Substitutions in a nanobody designed against RimM

The target was RimM from Rikenellaceae, a bacterial ribosome maturation factor.

Target sequence: MNTLETVGKVSKPFGREGELIINLYDTFPEEFDKREPLFASIDALAVPLFIEKFERRGHSSALVTFADFDTQERAAELVGLELSLRTDDEEADDDIVYLEDLVGFRATFDGHPLRGEITDYIDSEQNPLFAITAEGREILVPAAEEMISALDIDAREITFVLPEGLLDLYL

Starting nanobody: QVQLVESGGGLVQAGGSLRLSCAASGIPVINYILAWYRQDPGKQRALVARINMRGITNYDDSVKGRFTISRDNAKNTVHLQMNSLKPEDTAVYYCNAYNPLFGTDYWGQGTQVTVSS

The predicted pose of the binder on its target:
């Protein structure tokens, strides 16, 4: 069901804190989200490896540390394994269908310079709301179709068009 | 007030081409999955082509390679390029816009396509 694309290979250990040199294949994305796991095939299972540190070293290599593999001995177990990343095909098949899936999207507002992030979805039967954190403040916006002027799923951005004066209540 | 207005239908000889257009007002099509459906007399509407918000397309097997759906979010339109038309393509064609987050679904009034042998 899930689709994985091979994007690199663990080449060799580096340093004393479990750092690894990985070779990056041409399939490795230029804009990589380090919060997403890389997957290694261990005993025919796709095992997620979560990144703690990632530093690109030139065109085709990176220095990486994985959570739970941050000692020399543990990291050595990964040498030689190919690394995969979950592909965009899953995003293409999963048009966003739930409002809570928008948590984490960057928020902009038509006609206003304020920028924020959706940090929560408040699922109320009568008044569902997005909680948006902007400039250290929490802004509650109705989760209603008429409040959304644009949604860019690939960029993870959402633009709100709000009633005049609503933002003034928070600023 | 939301409106979807189809145009470009008509009578064409088999092997010919038509380009259907659908202009939306009252909604920003960028937030919608857009589609063309057809309806034969006495039958339910059937999907012909769909284009999602990321631009990924899906076609009924009977039209693959002959029809192309496209969207223009800046002009708030969706199109269906219909090539190599067959008499079996004769139907009323409807424009559809669906917002999966809110479950809202809008339809045009339809445009007749008639393909003569």
């Amino acid at each position: 069901m899930n689709t994985l694309e091979t994007v690199g290979k663990v080449s060799k250990p580096f340093g004393r804190e479990g750092e690894l040199i990985i070779n990056l294949y041409d399939t490795f994305p230029e804009e990589f989200d380090k919060r997403e796991p890389l997957f290694a095939s261990i005993d025919a299972l796709a095992v997620p490896l979560f990144i703690e540190k990632f530093e690109r070293r030139g065109h085709s290599s990176a220095l990486v540390t994985f959570a739970d593999f941050d000692t020399q001995e543990r990291a050595a177990e990964l040498v030689g394994l190919e690394l995969s990343l979950r592909t965009d095909d899953e995003e293409a098949d999963d048009d966003i269908v739930y409002l809570e899936d928008l948590v984490g999207f960057r928020a902009t507002f038509d006609g206003h310079p304020l920028r924020g992030e959706i940090t929560d979805y408040i699922d109320s039967e009568q008044n569902p709301l997005f909680a948006i954190t902007a400039e250290g403040r929490e802004i509650l916006v109705p989760a209603a179709e008429e409040m959304i002027s644009a949604l860019d799923i690939d960029a993870r951005e959402i633009t709100f068009v709000l009633p005049e004066g609503l933002l003034d209540l928070y600023l | 007030q939301v409106q979807l207005v189809e145009s470009g239908g008509g009578l064409v000889q088999a092997g010919g081409s038509l380009r259907l257009s659908c202009a939306a007002s009252g909604i920003p099509v960028i937030n919608y999955i857009l589609a063309w459906y057809r309806q034969d007399p006495g039958k339910q509407r059937a999907l012909v082509a769909r284009i999602n918000m990321r631009g990924i397309t899906n076609y009924d097997d009977s039209v693959k390679g002959r029809f192309t759906i496209s969207r223009d979010n800046a002009k708030n339109t969706v199109h269906l390029q219909m090539n190599s038309l067959k008499p079996e393509d004769t139907a009323v064609y409807y424009c559809n816009a669906y917002n999966p987050l809110f479950g809202t679904d809008y339809w045009g009034q339809g445009t007749q396509v008639t393909v003569s042998s």

The starting site combined nonpolar target residues, including L99, I148 and I153, with the acidic D95, E145 and D154. Numbering ran sequentially along each chain, without an antibody scheme. All structures and changes in binding were computed, and none was checked by experiment. Every substitution was in the binder, and each variant was made from and compared with the current lead, initially the starting nanobody.

Swapping in R54M, L101I and F102G was predicted to weaken binding greatly. In CDR2, R54 had formed a salt bridge with target D154. In CDR3, L101 had packed on target residues I96 through L99, and F102 on L99, A143, A144, E145 and I148. No reliable pose emerged, plausibly because both a charge pair and a large ring were gone.

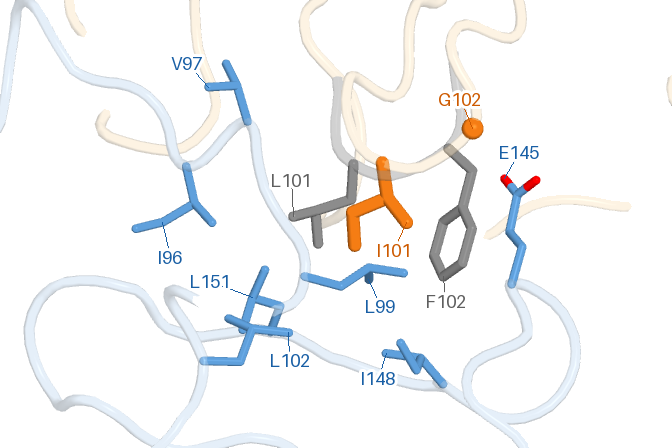
L101I and F102G overlaid on the earlier pose near target L99, E145 and I148, with old side chains gray, new ones orange and target residues blue. Each close-up shows one of several predicted models, with close polar atoms joined by dashes; a bond that most other predictions lack is treated as absent in the text.

The Y32V, N52L and L101A variant was probably a much worse binder, by prediction. Y32 in CDR1 had hydrogen-bonded to target E145, and N52 in CDR2 to target D95. Valine and leucine side chains cannot make such bonds, and alanine offers little packing surface, which may explain why the variant could not be placed confidently.

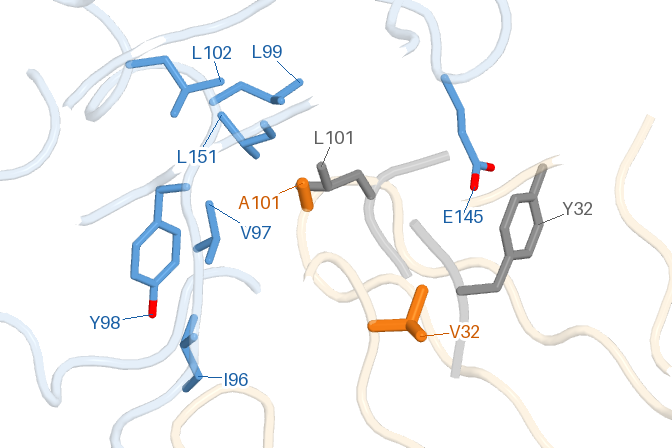
L101A and Y32V near target V97, L99 and E145.

Together, N52T, R54F and P100H sharply weakened the modelled interaction. The pose became uncertain. P100 in CDR3 had only grazed target I96 and V97, so disruption of the CDR2 contacts with target D95 and D154 seemed the likelier cause.

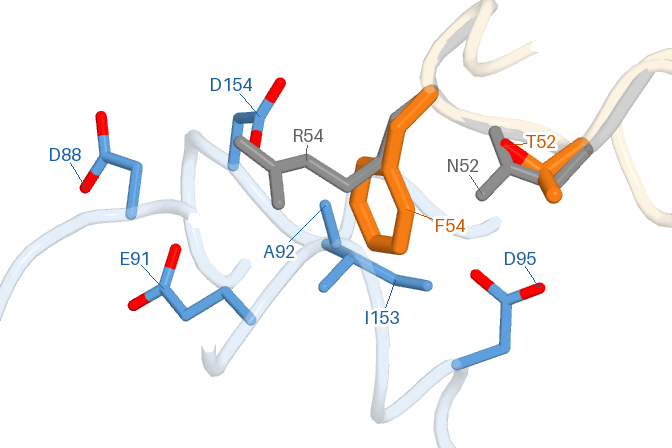
R54F and N52T overlaid on the earlier pose near target D95 and D154.

Computed binding strength for the R54N, N99K and F102N variant was far below that of the current lead. N99 in CDR3 had hydrogen-bonded to target E145. Lysine might have paired with that acid, but with the R54 charge and F102 ring also removed, no dependable pose was found.

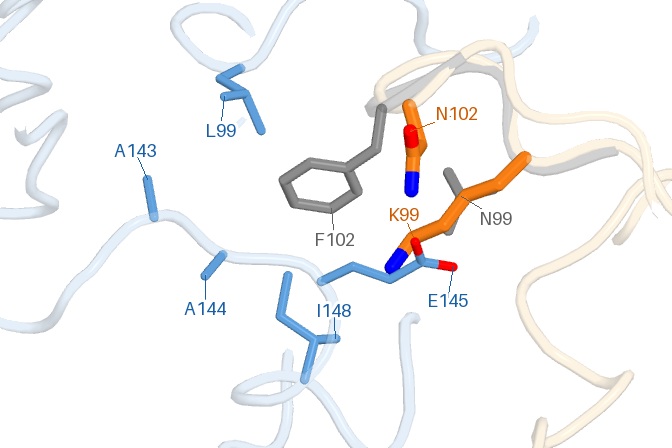
F102N and N99K overlaid on the earlier pose near target A143, E145 and I148.

Introducing N52D, I56L and P100A left a weaker predicted binder. Position 52 lost its hydrogen bond to target D95, perhaps through repulsion between the two acids. The pose shifted: L56 in CDR2 packed on target D89, A100 made a backbone hydrogen bond with target V97, and binder R50 paired with D95. These gains apparently did not compensate.

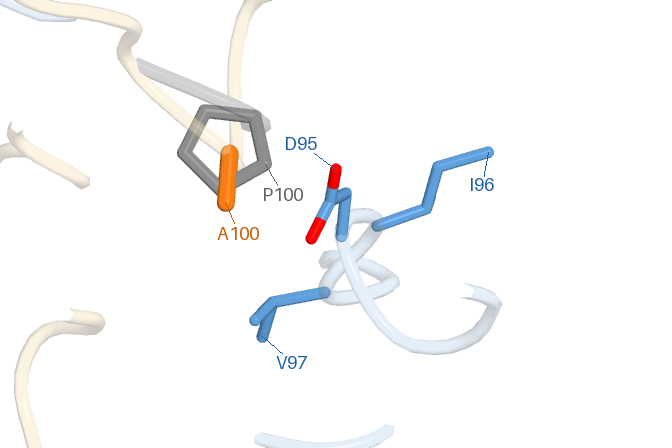
P100A near target D95, I96 and V97, with the old binder overlaid on the new pose.

The P28N, M53L and P100E variant was expected to be a worse binder. Position 28 still only brushed target S149, L53 retained the packing on target I153, and E100 packed on target V97. As the pose moved, binder N31 traded its backbone partner I148 for S149, and binder L101 left I96. Added negative charge near an acidic surface may have hurt, though the contacts gave no clear cause.

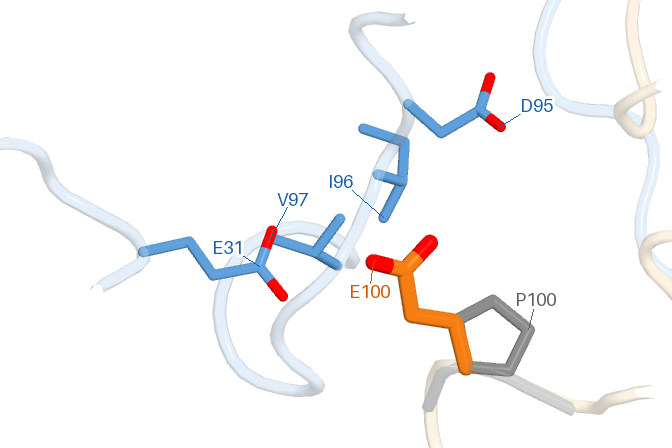
P100E near target D95, I96 and V97.

The combination of N31Q, R54M and L101I greatly weakened the predicted interaction. N31 in CDR1 had hydrogen-bonded to the backbone of target I148 and L151. Glutamine keeps the amide but lengthens its reach, and isoleucine branches closer to the backbone than leucine. Either mismatch, or the missing R54 charge, could account for the unresolved pose.

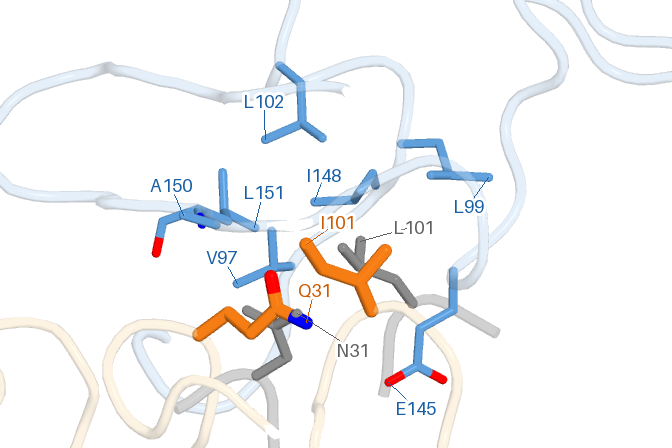
L101I and N31Q near target L99, I148 and L151.

Modelled binding for the Y32E, L101Y and F102I variant was much weaker than for the current lead. No credible pose was obtained. Glutamate put an acid where Y32 had bonded to target E145, and moving the aromatic ring from position 102 to 101 probably fitted the surface around target L99 poorly.

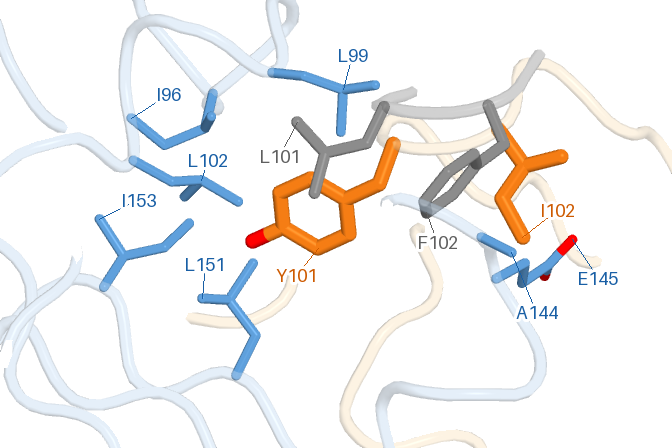
L101Y and F102I overlaid on the earlier pose near target L99, L102 and E145.

Swapping in Y32D, R54I and P100I produced a far weaker binder in the predictions. Its placement was unreliable. Aspartate would be expected to repel target E145, while isoleucine could not replace the salt bridge to target D154.

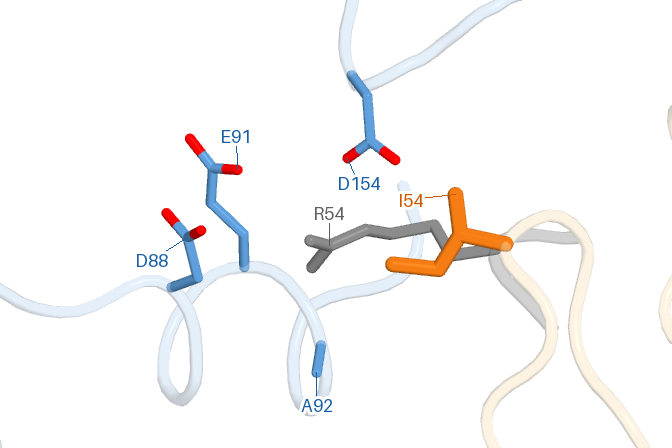
R54I overlaid on the earlier pose near target E91 and D154.

The P100S, G103R and T104R variant was probably a worse binder, as computed. In CDR3, S100 and R103 met the target only lightly, while R104 replaced a hydrogen bond and packing on target E145 with a salt bridge. The pose shifted and added some contacts, including binder Y37 on target P48, but binder N31 lost its bond to I148 and binder R54 its packing on D154. Complementary charge alone was evidently insufficient.

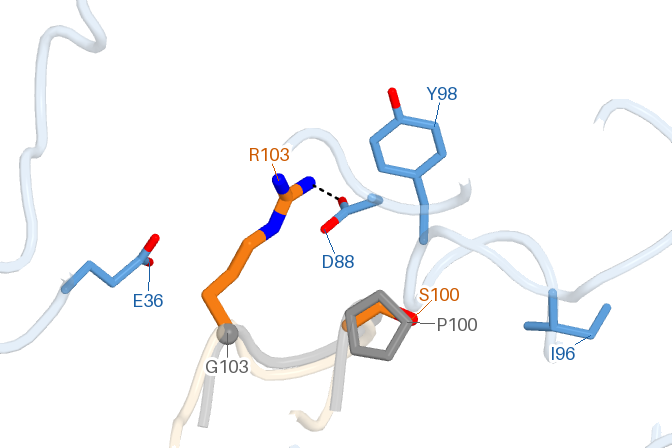
G103R and P100S near target E36, I96 and Y98, with the old binder overlaid on the new pose.

Jointly, P28A, Y32F and R54F weakened the modelled interaction severely. P28 had made little contact, but the two phenylalanines removed the hydroxyl bonded to target E145 and the charge paired with target D154. The lack of a trustworthy pose suggested that bulk could not replace these polar groups.

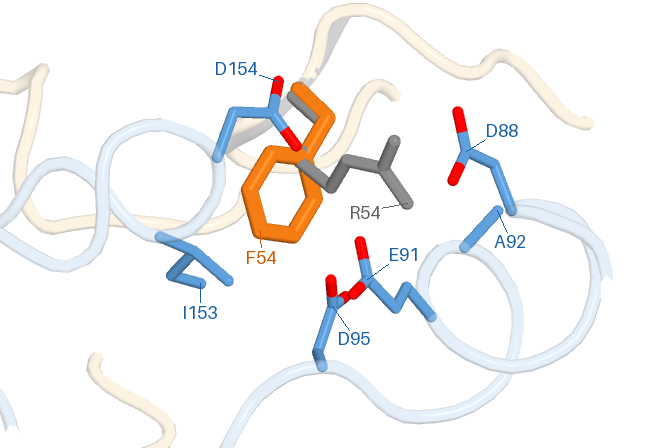
R54F overlaid on the earlier pose near target I153 and D154.

Predicted binding strength for the I33T, F102P and T104S variant fell far below that of the current lead. The pose was indeterminate. I33 in CDR1 had only skimmed target D95, and serine preserved the hydroxyl that T104 offered target E145. Proline was the likeliest cause, since it removed the aromatic ring and constrained the loop.

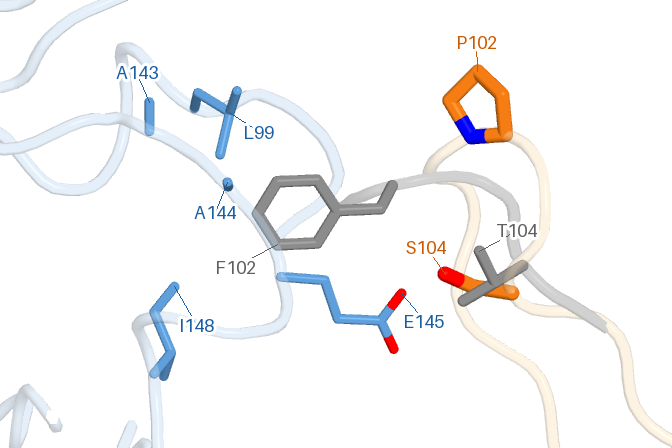
F102P and T104S overlaid on the earlier pose near target A144, E145 and I148.

Introducing I30V, Y32N and F102I was expected to leave a much weaker binder. I30 in CDR1 had packed on target A150, Y32 had reached E145, and F102 had covered the patch around I148. All three side chains became smaller and may have fallen short of their partners, although no pose was firm enough to show this.

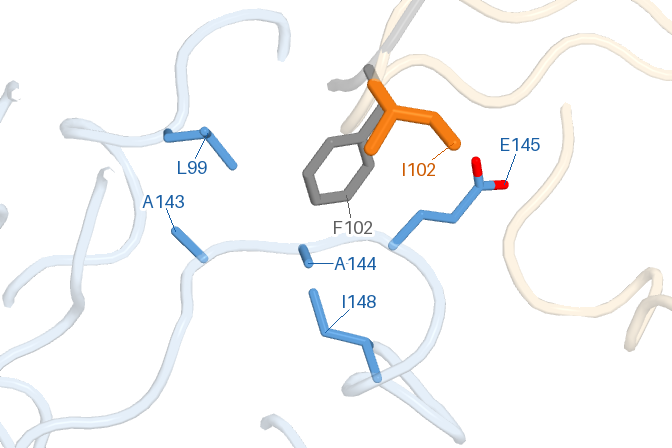
F102I overlaid on the earlier pose near target L99, A143 and I148.

The M53L, I56R and D105N variant was probably a better binder, by prediction. Whereas I56 had hardly reached target A92, R56 packed on target D94 and formed a salt bridge with it. L53 stayed on target I153, and N105 in CDR3, like the aspartate, had no stable contact. In the shifted pose, binder R50 and R54 paired with D95 and D94, respectively, and binder L101 exchanged I96 and Y98 for L102. A more positive binder plausibly suited this acidic stretch, though no substitution was tested alone. This variant became the current lead.

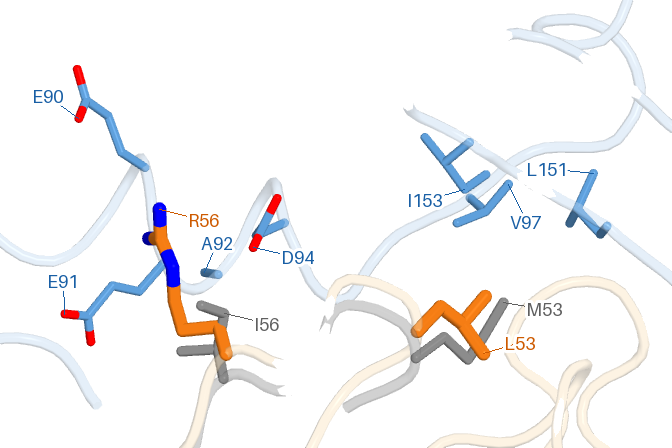
I56R and M53L near target D94 and I153.

Together, I30K, Y32V and F102I drastically weakened the computed interaction. Lysine brought charge to the nonpolar contact with target A150, valine could not bond to target E145, and position 102 again lost its ring. These changes presumably explained the absence of a settled pose.

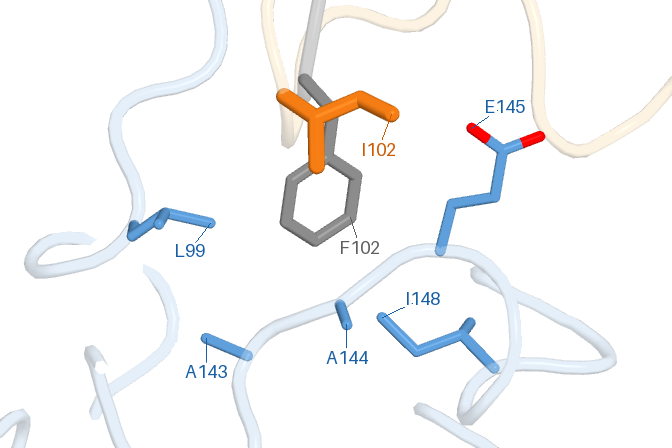
F102I near target L99, E145 and I148.

Predicted binding strength for the G55N, N58K and F102Y variant was higher than for the current lead. Neither N55 nor K58, both in CDR2, contacted the target consistently, and the slight contact of N58 with target E91 disappeared. Y102 kept all the phenylalanine's packing and added a hydrogen bond to the backbone of target A143. In the framework, binder Q44 gained packing on target P48, while binder R45 packed on target F50 and paired with D68. The added hydroxyl was a plausible contributor, but its effect was not isolated. All three substitutions were carried into the current lead.

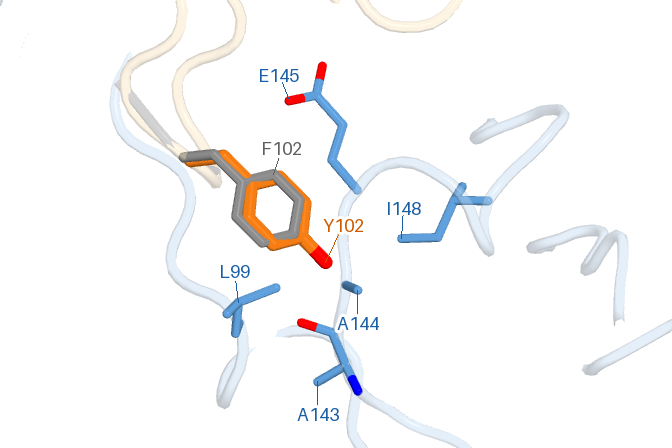
F102Y near target A143, E145 and I148, with the old binder overlaid on the new pose.

Swapping in I33T, L53N and G103A gave a far weaker modelled binder. I33 had by then packed on target D95, whereas T33 merely grazed target R35. N53 largely lost contact with target I153, and the salt bridge from binder R50 to D95 disappeared. New packing of A103 on target K34 and binder L101 on target I96 apparently could not offset these losses.

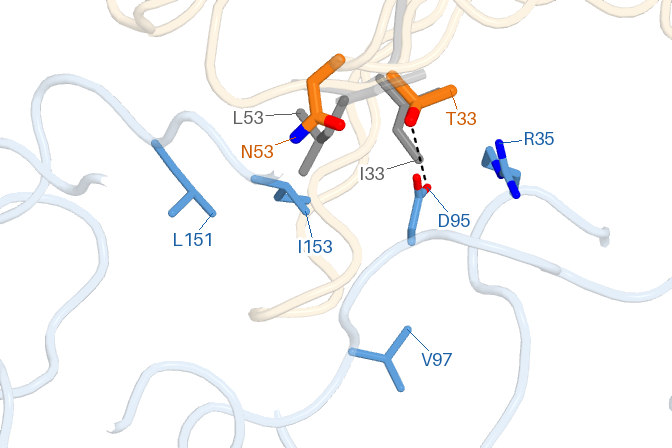
I33T and L53N near target R35, D95 and I153.

The best design carried M53L, G55N, I56R, N58K, F102Y and D105N. It was predicted to bind far better than the starting nanobody, with moderate confidence in its interface.

Final nanobody: QVQLVESGGGLVQAGGSLRLSCAASGIPVINYILAWYRQDPGKQRALVARINLRNRTKYDDSVKGRFTISRDNAKNTVHLQMNSLKPEDTAVYYCNAYNPLYGTNYWGQGTQVTVSS

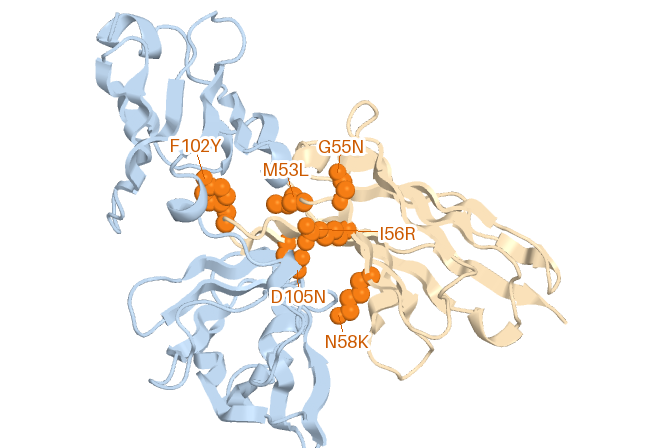
The final complex, with the target pale blue, the binder pale orange and side chains differing from the start as orange spheres.

Because substitutions came in groups, preferences at single positions remained inferences. The predictions favored an aromatic ring at binder position 102, with tyrosine adding a backbone bond, leucine at 101 against target V97 through L99, and a nonpolar residue at 53 against target I153. They also favored hydrogen-bond donors: binder Y32, N99 and T104 around target E145, and binder N31 against the target backbone. Target D94 and D95 suited the binder's N52 and arginines at 50, 54 and 56, although R50 lay close to the like-charged target R35. Binder Q44, R45, Y98, N105 and W107 extended the final interface across target D33 through R35, P48, F50, I51 and D68. The changes to avoid, by these predictions, were replacing binder Y32, R54 or L101, removing the ring at 102, making position 53 polar, and placing acids opposite target D95 or E145.